The target is an auxin-binding protein from Noviherbaspirillum sedimenti, possibly one domain of it: MQLQKIYSALAFLAVAGTSGCMSTPADLNLSLNRPTAQNKYVVKVHALADPIAINKMHAWEIQLKSPSGEPVPNARITVDGGMPQHLHGFPTQPKVTRELGDGRYLLEGMKFSMPGWWEIKLTIDSTIGTDKVTFNTLISQPATLARGGASAEKSF

The starting binder is a nanobody: QVQLQESGGGLVQPGGSLRLSCTASESISSLLMMGWYRQISGKERELVARINNTGSYIDYSDSVKGRFTITRDNTKNTVYLQMNSLKRGDTAVYYCNALIWKGGRVQDIWGQGTQVTVSS

The site spans target strands carrying Lys44, His46, Glu61, Arg98, Arg104, Leu106 and Glu108, and loops carrying Leu48, Asp50 and Leu100. At the start, the binder's CDR2 hydrogen-bonds to Asp50 and forms salt bridges with Lys44, Glu61 and Arg104, while its CDR3 pairs with Arg98 and Glu108. Numbering is sequential along each chain and follows no antibody scheme.

All structures and binding effects here are computed, and would take experiments to confirm. Each mutant is built on the best design so far, the current lead, and compared with it.

How should a mutant with Y57R, R105W and D108S rank against the starting design?

Prediction: below it. In the starting binder, Tyr57 in CDR2 rests against the target's His46, while Arg105 and Asp108 in CDR3 form salt bridges with Glu108 and Arg98. The swaps remove an aromatic contact and both charge pairs. The mutant cannot be placed on the target reliably, so its new contacts are unknown and no single swap can be blamed.

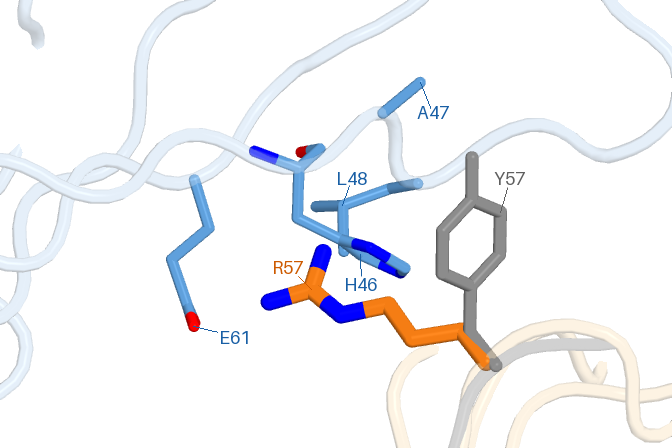
Y57R laid onto the earlier pose near the target's His46, Leu48 and Glu61, with the old side chain in gray, the new one in orange and target residues in blue. Throughout, dashed lines are the polar contacts of just the one model drawn; the description keeps to bonds found in a majority of the models.

Could S56I cost the binder some of its grip?

Prediction: yes, the grip loosens a great deal. The binder's Ser56, in CDR2, hydrogen-bonds to the target's Asp50. Isoleucine has no hydroxyl to offer and would put a branched, greasy group beside a carboxylate. That mismatch probably explains why this lone swap leaves no dependable pose.

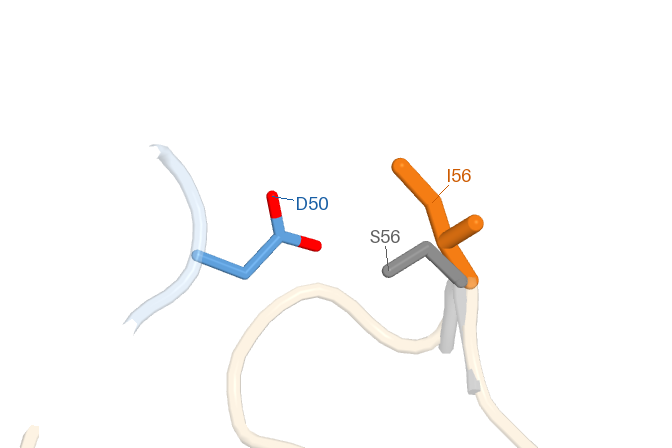
S56I laid onto the earlier pose, beside the target's Asp50.

What binding outcome should we expect from D108Y?

Prediction: likely improved. The binder's Asp108 gives up its salt bridge with the target's Arg98, and the new tyrosine lies against both Arg98 and Leu100. An exposed salt bridge competes with water, so covering nonpolar surface with a ring may be the better trade here. This mutant becomes the current lead.

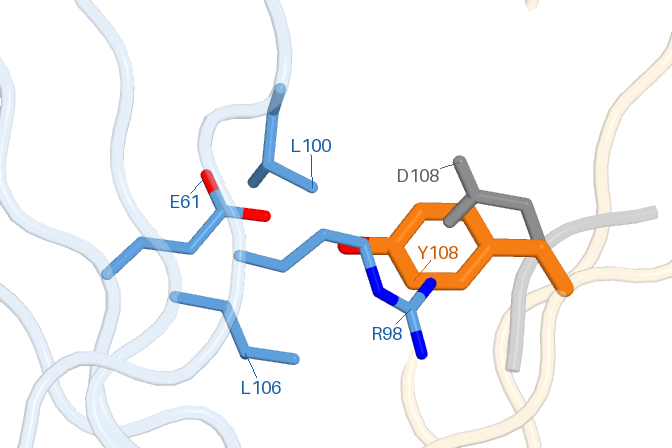
D108Y with the target's Glu61, Arg98, Leu100 and Leu106.

Is the combination of M33E, W101L and Y108D positive, negative or null for affinity?

Prediction: positive, most likely. In CDR1, Met33 only grazes the target's His46 and Leu48, whereas Glu33 hydrogen-bonds to the first and packs against the second, though it sits near the like-charged Glu61. In CDR3, Trp101 leans on the target's Met57 and His58, but Leu101 finds no lasting partner. The restored Asp108 touches Leu100 and now pairs with Arg104.

The target's Arg104 also picks up the framework's Tyr37 and loses the binder's Leu47 and Asp59, while the binder's Arg105 stops packing against Glu108. With so much rearranged, the credit cannot be divided. All three swaps go into the current lead.

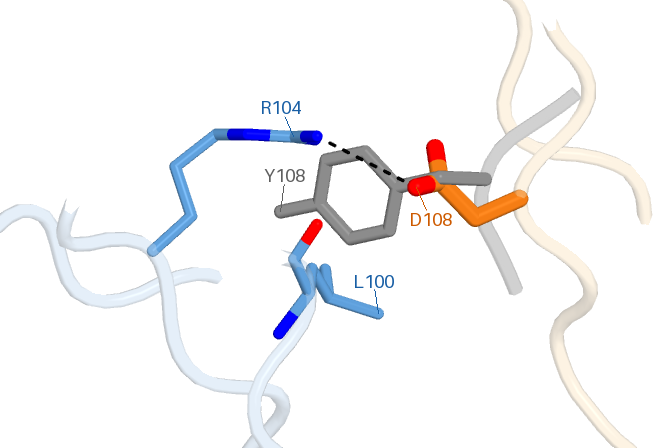
Y108D near the target's Leu100 and Arg104, with the old binder laid onto the new pose.

What is the verdict on I100V?

Prediction: beneficial. Neither isoleucine nor the smaller valine makes steady contact with the target from this CDR3 position. Elsewhere, the binder's Arg50 gains a hydrogen bond to Gln63 and its Tyr37 loses one to Arg104. The loop may settle differently, but the contacts do not really explain the gain. Val100 is carried forward.

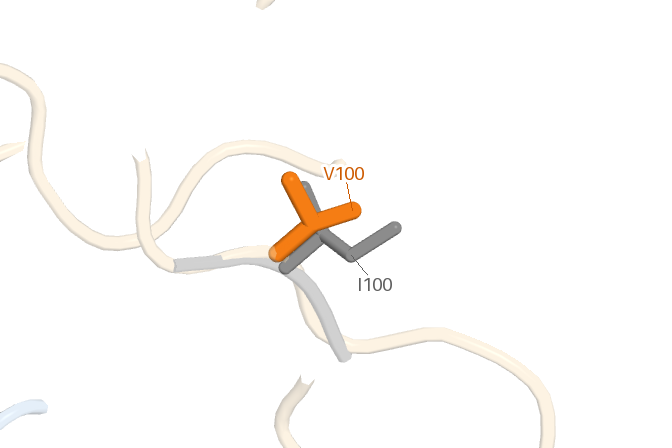
I100V, with no target residue close enough to be drawn.

Where does a mutant with L31F and D108Q rank against the current lead?

Prediction: above it. The binder's Gln108 replaces the salt bridge to the target's Arg104 with a hydrogen bond, keeps the packing against Leu100 and adds a hydrogen bond to that residue's backbone. A longer, neutral amide can both donate and accept, which seems to suit this spot. The binder's Tyr37 also hydrogen-bonds to Arg104 again, as does its Asn53 to the backbone of Asp50.

Position 31 in CDR1 has no steady contact as leucine or phenylalanine, though an indirect contribution cannot be excluded. Both swaps join the current lead.

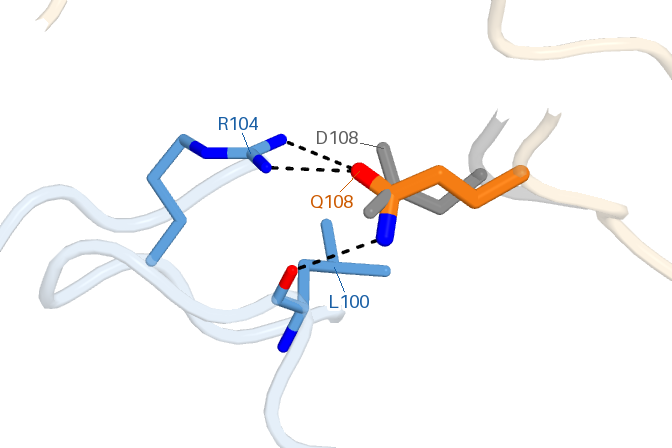
D108Q with the target's Leu100 and Arg104.

Could E33N weaken the binder's hold?

Prediction: yes, the hold weakens. The binder's Asn33 keeps the hydrogen bond to the target's His46 and removes the like-charge pairing with Glu61, but the shorter side chain no longer packs against Leu48. The binder's Arg50 also stops packing against His46, and its Gln108 against Leu100, although Asp59 gains a hydrogen bond to Gln63. A hydrogen bond alone appears insufficient at position 33, and Glu33 stays.

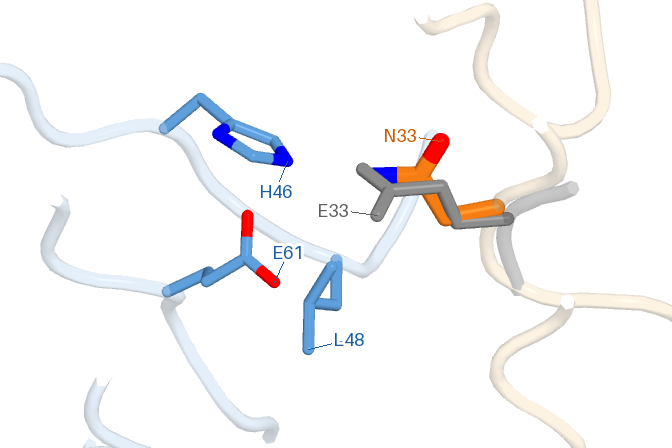
E33N among the target's His46, Leu48 and Glu61.

What should we expect from L32D together with N97Y?

Prediction: likely impaired, by a wide margin. Position 32 in CDR1 still touches the target's Leu48, but now presents a charge to that hydrophobic side chain. At the base of CDR3, Asn97 hardly reaches the target's Arg104, while Tyr97 packs against it and forms a hydrogen bond.

The binder's Glu33 and Tyr37 gain polar contacts too, but its Gln108 loses the bond to Arg104 and the framework's Arg45 loses its salt bridge with Asp102. Those losses, or the cost of partly burying Asp32, may outweigh the additions. Neither swap is kept.

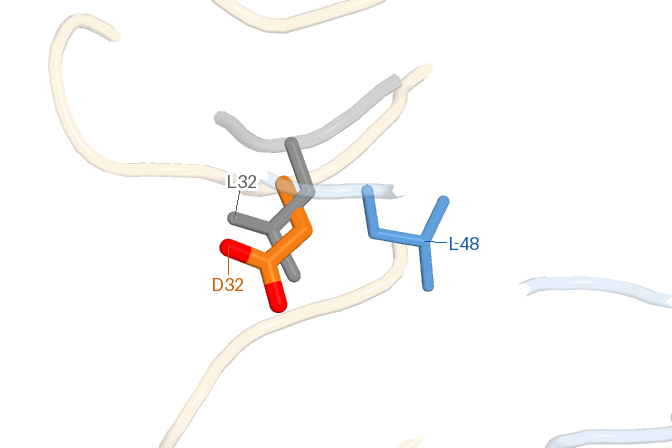
L32D beside the target's Leu48.

Do N53Q and D59R together rate as positive, negative or null for affinity?

Prediction: strongly negative, most likely. In CDR2, Asn53 hydrogen-bonds to the backbone of the target's Asp50, and the longer Gln53 holds no steady contact. The binder's Asp59 pairs with Lys44, whereas Arg59 brings a like charge and only brushes it. The pose shifts, and the binder's Leu32 and Glu33 come off Leu48. Either swap could be responsible, and the current lead stands.

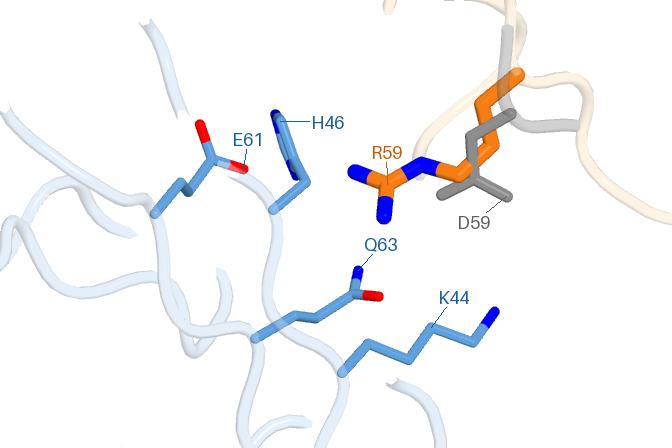
D59R with the target's Lys44, His46, Glu61 and Gln63.

And the verdict on N52D, S56K and L99T?

Prediction: severely detrimental. In the current lead, Asn52 sits just within reach of the target's Asp50, Ser56 hydrogen-bonds to it, and Leu99 in CDR3 packs against the target's Leu48 and Leu100. The mutant has no reliable pose. Asp52 might repel Asp50, lysine may be too long to stand in for serine despite its favorable charge, and threonine offers less hydrophobic surface than leucine. Their separate effects are unknown.

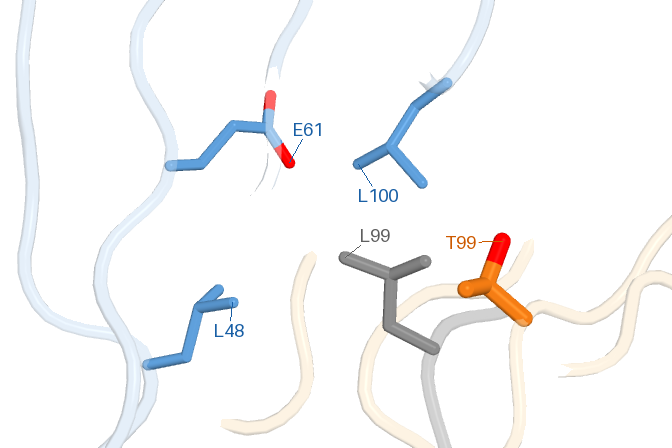
L99T with the target's Leu48, Glu61 and Leu100.

How should N52D with S56L rank against the current lead?

Prediction: far below it. The binder's Leu99 is intact this time, yet again no trustworthy pose emerges. Asp52 would bring a negative charge toward the target's Asp50 while Leu56 removes a hydrogen bond to it. This fits a need for serine's small hydroxyl side chain, although N52D may contribute as well.

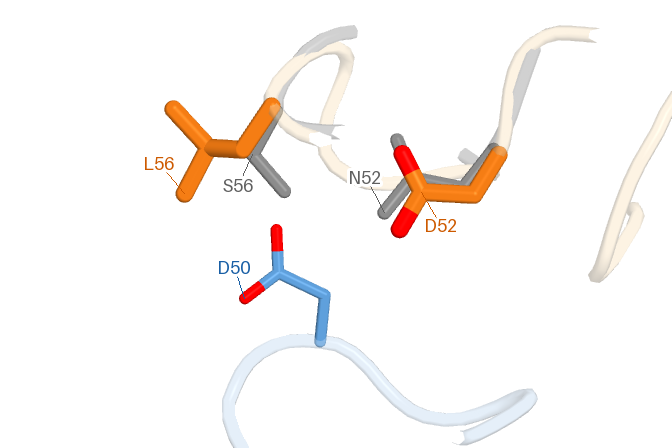
S56L and N52D laid onto the earlier pose, near the target's Asp50.

Could T54G, D59L and L99W loosen the binder's grip?

Prediction: yes, drastically. Gly54 lacks the side chain with which the binder's Thr54 packs against and hydrogen-bonds to the target's Asp50. Leu59 cannot form a salt bridge with Lys44, and tryptophan may be too bulky where the binder's Leu99 meets Leu48 and Leu100. With three changes and no credible pose, these remain possible causes only.

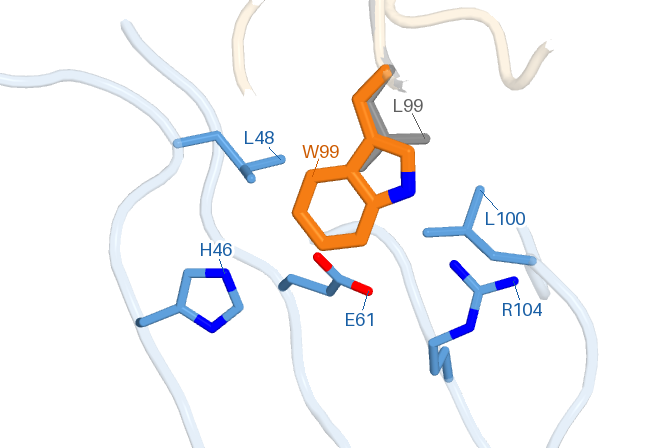
L99W laid onto the earlier pose, among the target's His46, Leu48, Glu61, Leu100 and Arg104.

What is the expected outcome of E33M?

Prediction: likely impaired. Back at its starting identity, the binder's residue 33 loses the hydrogen bond and only skims the target's His46 and Leu48. The binder's Arg45 also loses its salt bridge with Asp102. Glutamate now outranks both asparagine and methionine, plausibly because it alone of the three combines the His46 bond with firm packing against Leu48.

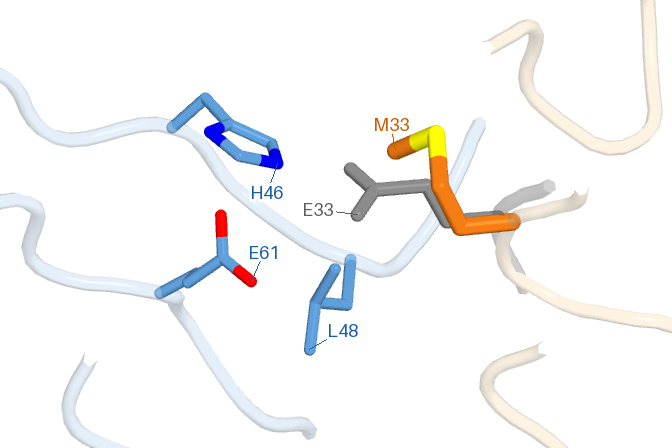
E33M among the target's His46, Leu48 and Glu61.

Is Q107E positive, negative or null for affinity?

Prediction: null, most likely. This CDR3 position makes only glancing contact with the target's Arg98 as either glutamine or glutamate. No salt bridge forms, so the added charge seems to earn little. The current lead keeps Gln107.

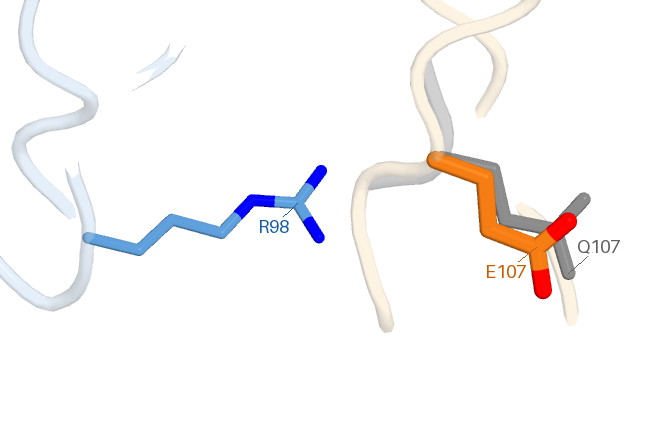
Q107E near the target's Arg98.

What is the verdict on E33A, S56I and R105K?

Prediction: highly detrimental, with no dependable pose. The binder's Ala33 cannot hydrogen-bond to the target's His46, and Ile56 repeats a swap that was very costly alone, presumably through losing the bond to Asp50. The binder's Arg105 has no steady contact in the current lead, making lysine the least obvious suspect, though it is not tested separately.

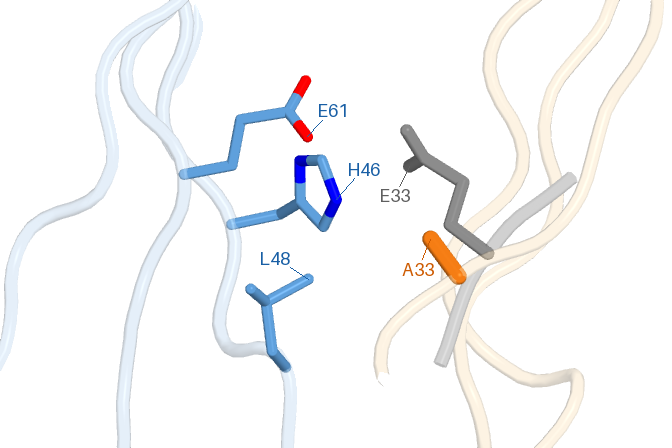
E33A with the target's His46, Leu48 and Glu61.

The best design overall carries L31F, M33E, I100V, W101L and D108Q. It has a confidently modelled interface and is predicted to bind far better than the start: QVQLQESGGGLVQPGGSLRLSCTASESISSFLEMGWYRQISGKERELVARINNTGSYIDYSDSVKGRFTITRDNTKNTVYLQMNSLKRGDTAVYYCNALVLKGGRVQQIWGQGTQVTVSS

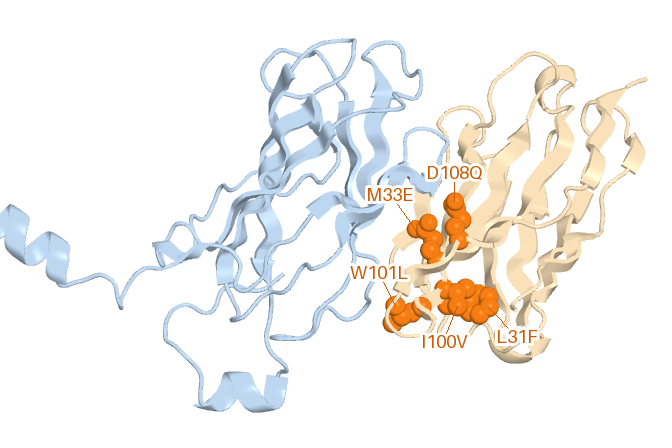
The final complex, with the target in pale blue, the binder in pale orange and side chains that differ from the start as orange spheres.

The predictions favor a binder that meets the target's Asp50 with small polar side chains: Asn53, Thr54 and, with the most direct evidence, Ser56. At binder position 33 they favor glutamate, which engages both His46 and Leu48. The binder's Leu32 and Leu99 supply hydrophobic cover for Leu48, its Tyr57 lies against His46, and its Asp59 pairs with Lys44, although these four are changed only in combinations.

At binder position 108, a neutral side chain that reaches the target's Leu100 does well, with glutamine also bonding to Arg104. The binder's Arg50 pairs with Glu61, its Val106 contacts Arg98 and Leu106, and the framework's Tyr37 and Arg45 hold Arg104 and Asp102, though none of these is varied. Valine is preferred to isoleucine at binder position 100 for unclear reasons.

Above all, the predictions argue against a bulky residue at binder position 56 and against giving up either of Glu33's contacts. More tentatively, they disfavor acids beside the target's Asp50 or Leu48, and a positive charge facing its Lys44.